The target is a leucine-rich repeat domain-containing protein from Yersinia pestis.

Target sequence: MGLNCFGISFSSPNITLDSDPTHQKLSKSGYHAIWKEWKENAVPGEGEQRGIAVERMKYCLKKNLTELNLNNLGLRSLPDILPPCTTLNVSNNYLTELPPLPANLTHLNLANNQLTKLSSHFPLPDNLTHLNLANNQLTELSGHFPLPII

Starting minibinder sequence: MTEEERDREIDRREFQPILNITLKRTPLGDGSYDYKAKLEASGQLSPETEREFIEAFRRAGSFREKLLVLIKAGIMRINAERERRRRERRQ

Predicted complex (target, then binder):
Amino acid sequence: MGLNCFGISFSSPNITLDSDPTHQKLSKSGYHAIWKEWKENAVPGEGEQRGIAVERMKYCLKKNLTELNLNNLGLRSLPDILPPCTTLNVSNNYLTELPPLPANLTHLNLANNQLTKLSSHFPLPDNLTHLNLANNQLTELSGHFPLPII
Amino acid sequence: MTEEERDREIDRREFQPILNITLKRTPLGDGSYDYKAKLEASGQLSPETEREFIEAFRRAGSFREKLLVLIKAGIMRINAERERRRRERRQ
């Protein structure tokens, strides 16, 4: 028992934090609000086609599609929440980092981006069976992994 | 510009590495899994280093850990190829 009780506790102690976008139970409008903000935060003049990306994510969510294709849209980031899907193609963009990924993802195409490292803070989905990392700038696998000594 | 920065710039321009990983598991019915793995990556490691990665893969206890071993092996192959290319530029 390392915690002091302050004597007043009436809240729901098991609230899921909003910083975990893959497990957030959002309405369709909640997803759309997040994607609208991401689109509006684009840096002007960089040529990102975030409008097209939002339309594809909306359609994926509306139709419960298993595949989301955001390839070749000039993207420099992804929104903090992606629609549920099992196949994600974000190849041929300018990504340097990744957001949390859909938990049921099985296929991930990251080819032709600008990744320099993968972080241990970024958990890969447990069902991932196909991973394409071709033509990035990877030099290391960062973070604290209990990997065998080689 | 340092020599290392110059090497990285040349490698970025002239070397387009392959790194494709397939990792599948099949339940065996006793709570364990059979694993099928494929690592396609540019470059080569010594046979001894390759054997160490195979052993590391077998010893990794979870799907996530096995996937990370494969990613590490692929990155090491790619780095070995970068070093080979740099050495040849110096000759």

All the structures and binding outcomes here come from prediction rather than measurement.

In the binder's first strand, K24 lies against target T129, while D34 in its second strand has no lasting contact with the target. With the starting design as the reference, how does K24L/D34A look for binding?

Promising: predicted binding improves, and this variant becomes the reference. L24 keeps the T129 contact and A34 stays off the target. Binder F63 also reaches T129, while binder I71 loses target L118. Leucine may suit the threonine's methyl group better than lysine does, but the trial cannot credit either substitution alone.

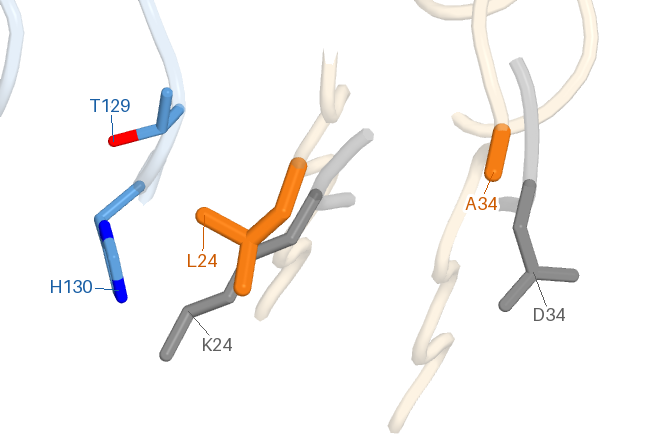
K24L/D34A near target T129 and H130, with old side chains in gray, new ones in orange and target residues in blue. Only one of the repeated predictions is pictured each time, with dashes for its possible hydrogen bonds; the text goes by what most predictions agree on, which may be fewer bonds.

Binder L19, in the first strand, forms backbone hydrogen bonds with target L133 and A134 and rests against L133. Binder K72, in the third helix, touches target L141 and I150. Does L19V/K72P bring about stronger binding than the reference?

No, predicted binding weakens greatly, and the binder cannot be placed reliably. Proline lacks the backbone NH that a helix needs, making K72P the likelier cause, although the shorter valine may contribute.

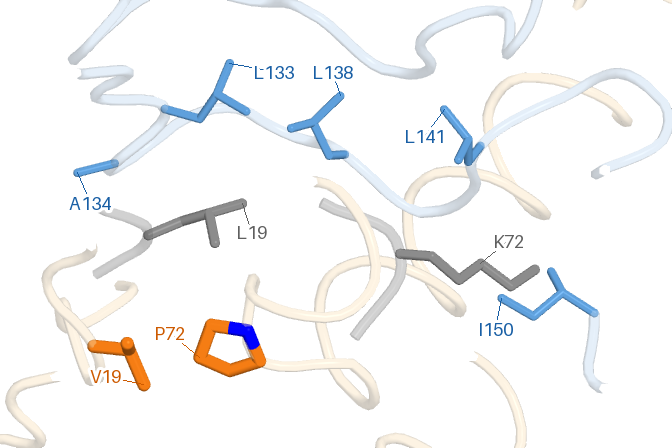
L19V/K72P laid onto the reference pose, with target L133, A134, L138, L141 and I150.

Does L19Y, at that same binder position paired with target L133 and A134, make the association less stable?

No, the modelled association becomes more stable, and L19Y joins the reference. Tyrosine preserves the backbone bonds and the L133 contact, while binder I75 trades target L138 for L141. The broader ring may cover this nonpolar surface better, though its own contacts show no clear gain.

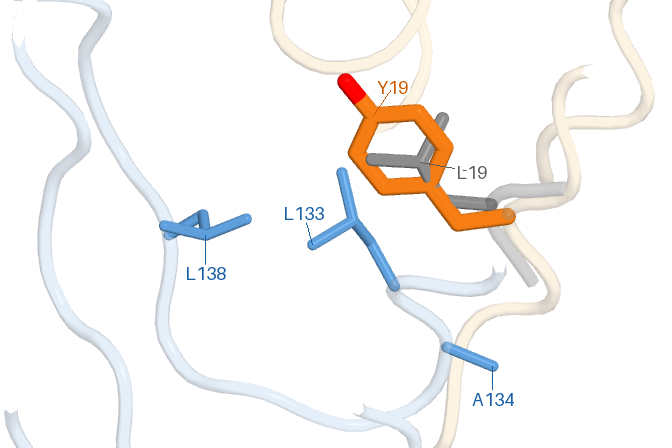
L19Y beside target L133, A134 and L138.

Binder I71, in the third helix, sits against target L131. If I71L were made, would you expect a stronger or weaker binder?

Weaker, by prediction, so I71 stays. Leucine only grazes target L118, L124, L131 and L133, and binder A56 and L68 lose target L147 and L141, respectively. The two side chains are equally large, so isoleucine's branching probably fits this leucine cluster better.

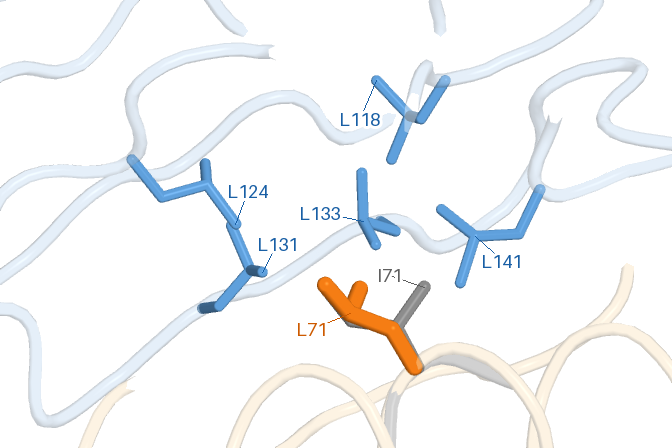
I71L among target L118, L124, L131, L133 and L141.

Binder R64, also in the third helix, hydrogen-bonds to the backbone of target S120 and F122. How does R64S look for binding?

Poor; computed binding deteriorates sharply, and the reference stands. Serine bonds to target D126 instead, and the binder repositions. Binder R82 gains a bond to target N136, but contacts with target I149, T129 and L141 disappear. Serine is probably too short to reach the loop that arginine holds in this pose.

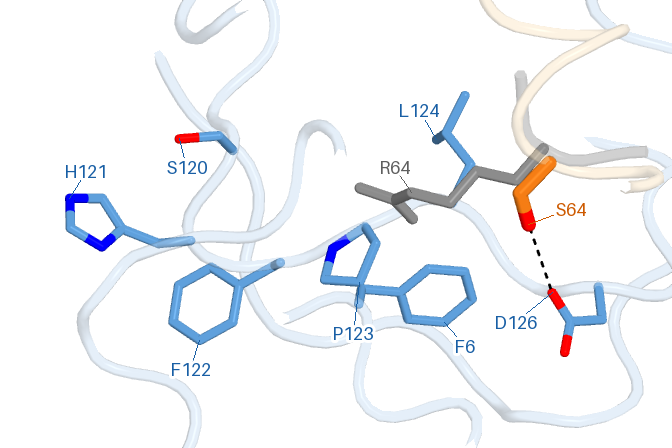
R64S with target S120, F122, D126 and their neighbors.

Binder R12, in the first helix, brushes target Q137, and binder A60, in a loop, brushes target L147. Does R12M/A60E bring about stronger binding?

No, predicted binding is far weaker, and the pair is dropped. M12 stays marginal at Q137, and E60 just reaches target P146. Despite added contacts with target A134 and L138, the third helix loses T129, L141 and the R82 bond to the L138 backbone. A charge beside a nonpolar stretch may be costly, but the substitutions cannot be separated.

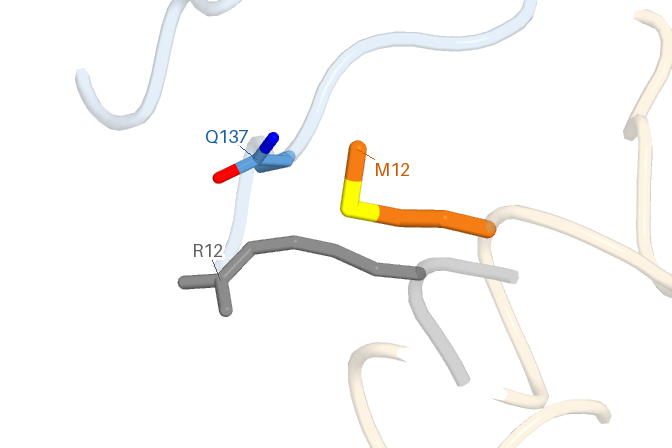
R12M beside target Q137.

The reference still has R12 lightly touching target Q137 and R64 bonded to the backbone of target S120 and F122. Does R12Y/R64K make the association less stable?

Yes, it is predicted to be less stable, and neither substitution is kept. Y12 settles against Q137 and binder R82 bonds to target N136, but K64 only skims S120 and F122. Binder F63 and K72 lose target D126 and L141, respectively. Losing arginine's hydrogen bonds may matter in this pose, though R12Y could share the responsibility.

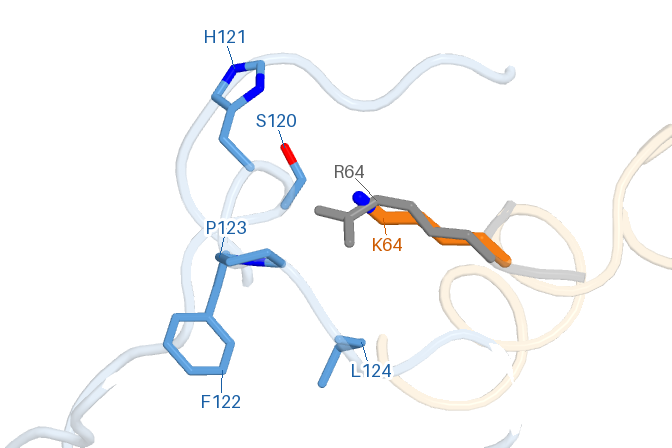
R64K beside the target loop from S120 to L124.

Binder F15, in the loop before the first strand, makes only glancing contact with target N135. If F15I were made, would you call the result a stronger or weaker binder?

Much weaker in the prediction, which finds no dependable binding position, so F15 stays. Its slight target contact does not explain this. The ring may support the binder's own fold.

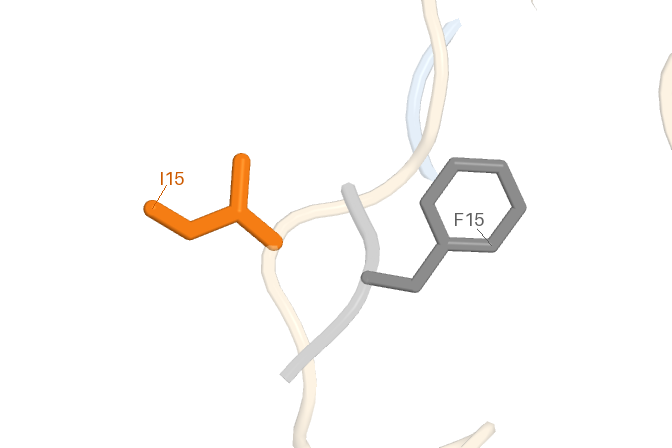
F15I laid onto the reference pose, with no target residue close enough to be drawn.

Binder Q16, in the same loop, lies against target N135, and binder R64 bonds to the backbone of target S120 and F122. How does Q16W/R64L look for binding?

Poor; predicted binding falls steeply, no credible complex emerges, and the reference is retained. Leucine's side chain cannot form hydrogen bonds, and tryptophan may crowd a polar site. Either could be responsible.

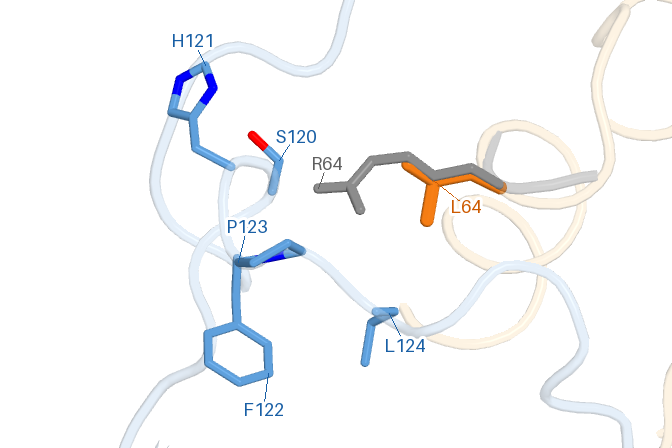
R64L laid onto the reference pose, with target S120 through L124.

Binder E50, in the second helix, makes no consistent target contact, while binder K72 now touches target L141 and F145. Does E50Q/K72Y bring about stronger binding?

No, modelled binding weakens greatly, and both substitutions are set aside. Q50 remains off the target, and Y72 keeps only F145. The binder moves, gaining a salt bridge from R64 to target D126 but losing backbone bonds to target N135 and A134, along with the A56 contact to target L147. The rigid ring may disturb the strand pairing from a distance, although E50Q is not ruled out.

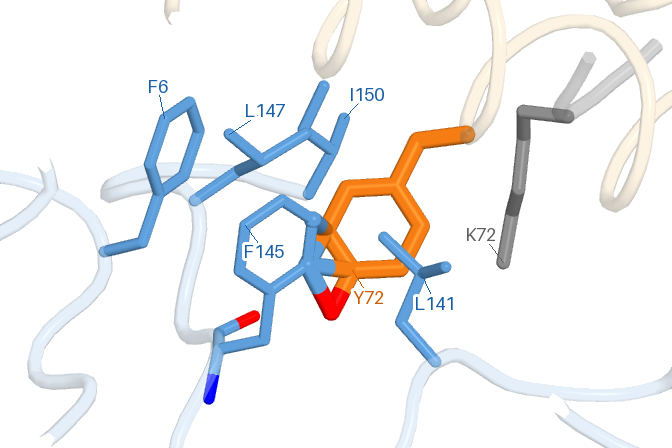
K72Y among target F6, L141, F145, L147 and I150.

Binder R25, in the first strand, hydrogen-bonds to the backbone of target D126, and binder F53, in the second helix, rests on target I149. Does R25E/F53L make the association less stable?

Yes, far less stable by prediction, so the reference is unchanged. E25 loses hold of the target, L53 scarcely reaches I149, and binder A56 loses target L147. Both substitutions plausibly hurt: glutamate cannot donate arginine's bond and brings negative charge near an aspartate, while leucine covers less than phenylalanine.

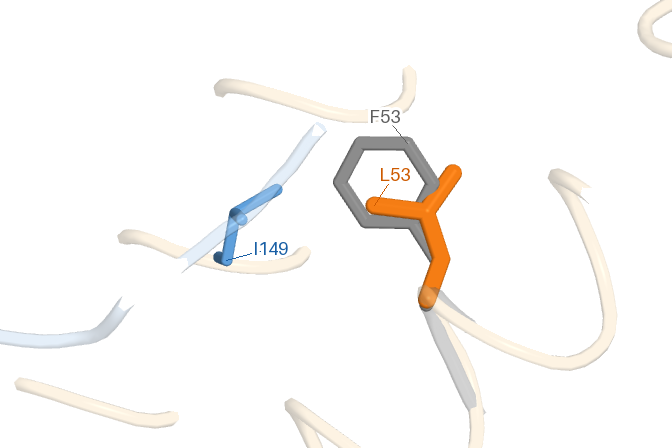
F53L near target I149, with the old binder laid onto the new pose.

Binder F63, in the third helix, lies against target D126, L128 and T129. If F63H were made, would you expect a stronger or weaker binder?

Stronger, according to the prediction, and F63H enters the reference. Histidine touches target N127 and hydrogen-bonds to the L128 backbone. Binder T49 gains target I150, while binder A56 and K72 lose target L147 and L141. A ring that can form hydrogen bonds likely suits this largely polar loop better than a purely nonpolar one.

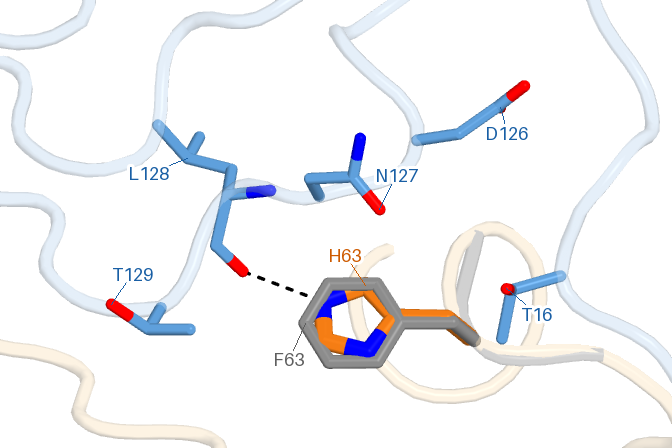
F63H with target D126, N127, L128 and T129, the old binder laid onto the new pose.

Binder T22, in the first strand, contacts target H130, and binder E40, in the second, grazes target L3. How does T22K/E40M look for binding?

Unremarkable, with predicted binding essentially unchanged, so the reference stays. K22 still meets H130, and M40 has no lasting target contact. Both positions appear tolerant, unless opposing effects cancel.

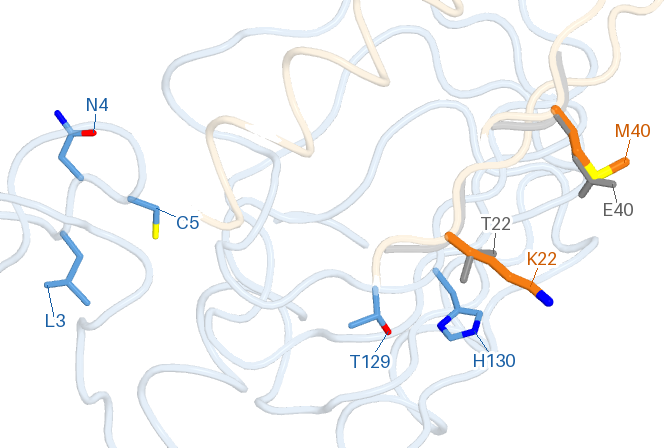
T22K/E40M with target L3, T129, H130 and nearby residues.

Binder V69, in the third helix, touches target L147. Does V69W bring about stronger binding?

No; computed binding roughly matches the reference, which keeps valine. Tryptophan spreads across target F145, P146, L147 and P148, and the binder's position changes. That adjustment may offset any benefit of the wider contact.

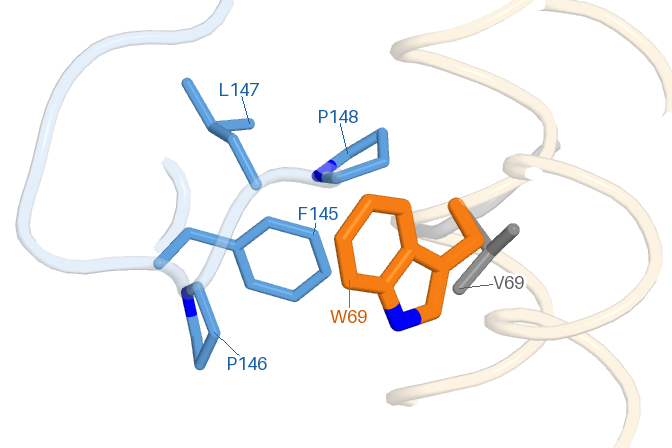
V69W against target F145, P146, L147 and P148.

With H63 beside it, binder R64 now only brushes target F122, P123, L124 and D126. Does R64K alone make the association less stable?

No, predicted stability is about the same, and R64 is retained. Lysine grazes L124 and D126, the binder shifts, and its T49 loses target I150. Arginine no longer makes its earlier backbone bonds, so another long, positive side chain probably has little to lose. The contrast with R12Y/R64K could reflect either this new setting or the absence of R12Y.

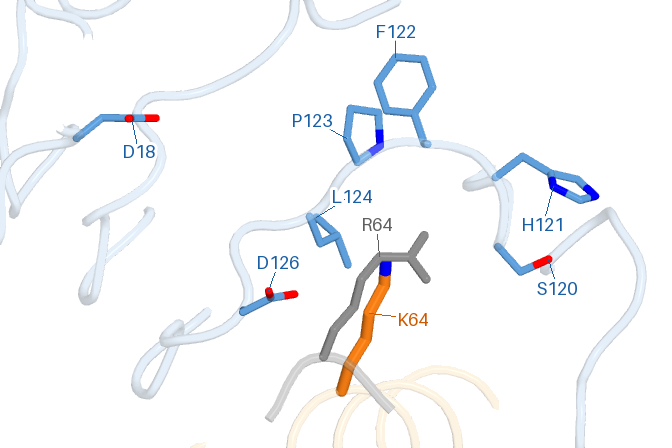
R64K near target F122, P123, L124 and D126.

Binder K38, in the second strand, lightly touches target F6, while binder G43, in a loop, has no regular target contact. If K38M/G43Y were made, would you call the result a stronger or weaker binder?

Weaker in the model, and the pair is not carried forward. Neither new residue engages the target, yet binder P17 loses its backbone bond and contact with target N135, and binder Y19 loses target L138. The effect seems indirect, perhaps because replacing a flexible glycine strains the loop, but neither substitution is tested alone.

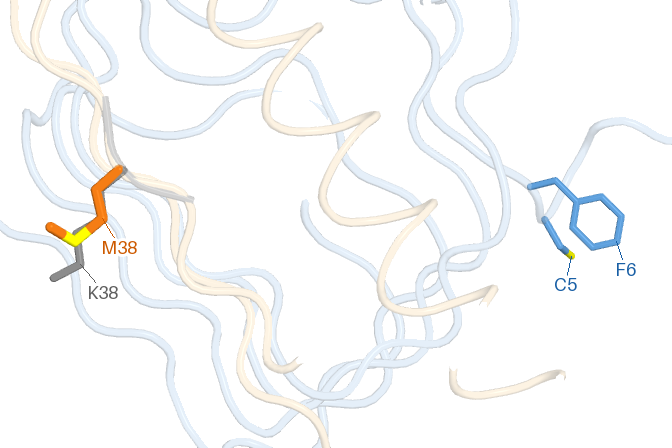
K38M near target C5 and F6.

Binder Y35, in the second strand, makes no persistent contact with the target. How does Y35Q look for binding?

Unremarkable: predicted binding is about the same, and the reference stands. Glutamine also stays clear of the target, and binder K72 regains target L141 without evident benefit. This position probably contributes little to the interface.

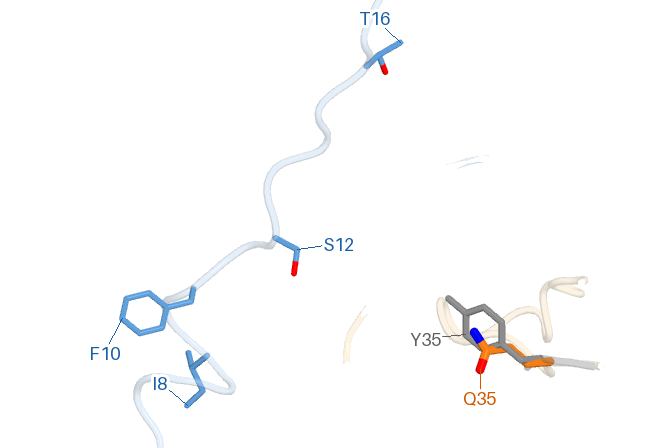
Y35Q with target I8, F10, S12 and T16.

The best design overall carries L19Y/K24L/D34A/F63H. It is predicted to bind far better than the starting design, with a confidently modelled interface.

Final sequence: MTEEERDREIDRREFQPIYNITLLRTPLGDGSYAYKAKLEASGQLSPETEREFIEAFRRAGSHREKLLVLIKAGIMRINAERERRRRERRQ

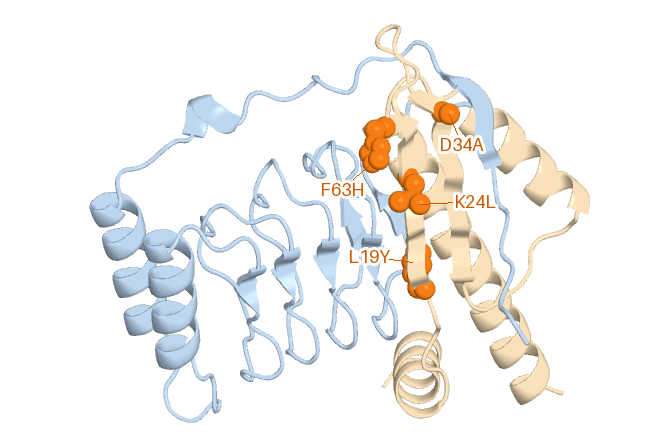
The final complex, with the target in pale blue, the binder in pale orange and side chains that differ from the start as orange spheres.

For this target, the predictions favor a binder strand that pairs with the exposed backbone from T129 to N135, using binder P17, Y19, I21 and L23. Along that strand, they favor tyrosine at 19 against target L133 and L138, and they accept leucine at 24 against target T129, although its gain comes only together with D34A.

The binder's third helix supplies much of the nonpolar contact. Position 71 prefers isoleucine to leucine against target L131, while binder L67, L68, V69 and I75 cover target L128, L141, F145 and L147. Binder F53 and M76 meet target I150. Around these contacts, the models favor hydrogen-bonding side chains: H63 to the target L128 backbone, R25 to target N127, N20 to target N132, and N79 and R82 to the backbone of target T139 and L138. Position 64 does best with a long, positive side chain.

The predictions argue against serine at binder position 64 and against replacing F15 with isoleucine, despite how little F15 touches the target. Evidence from paired substitutions also suggests caution with proline or tyrosine at 72, glutamate at 25 or 60, a smaller side chain at 53, and bulky residues at 16 or 43. Extra contact alone, as tryptophan at 69 shows, need not improve predicted binding.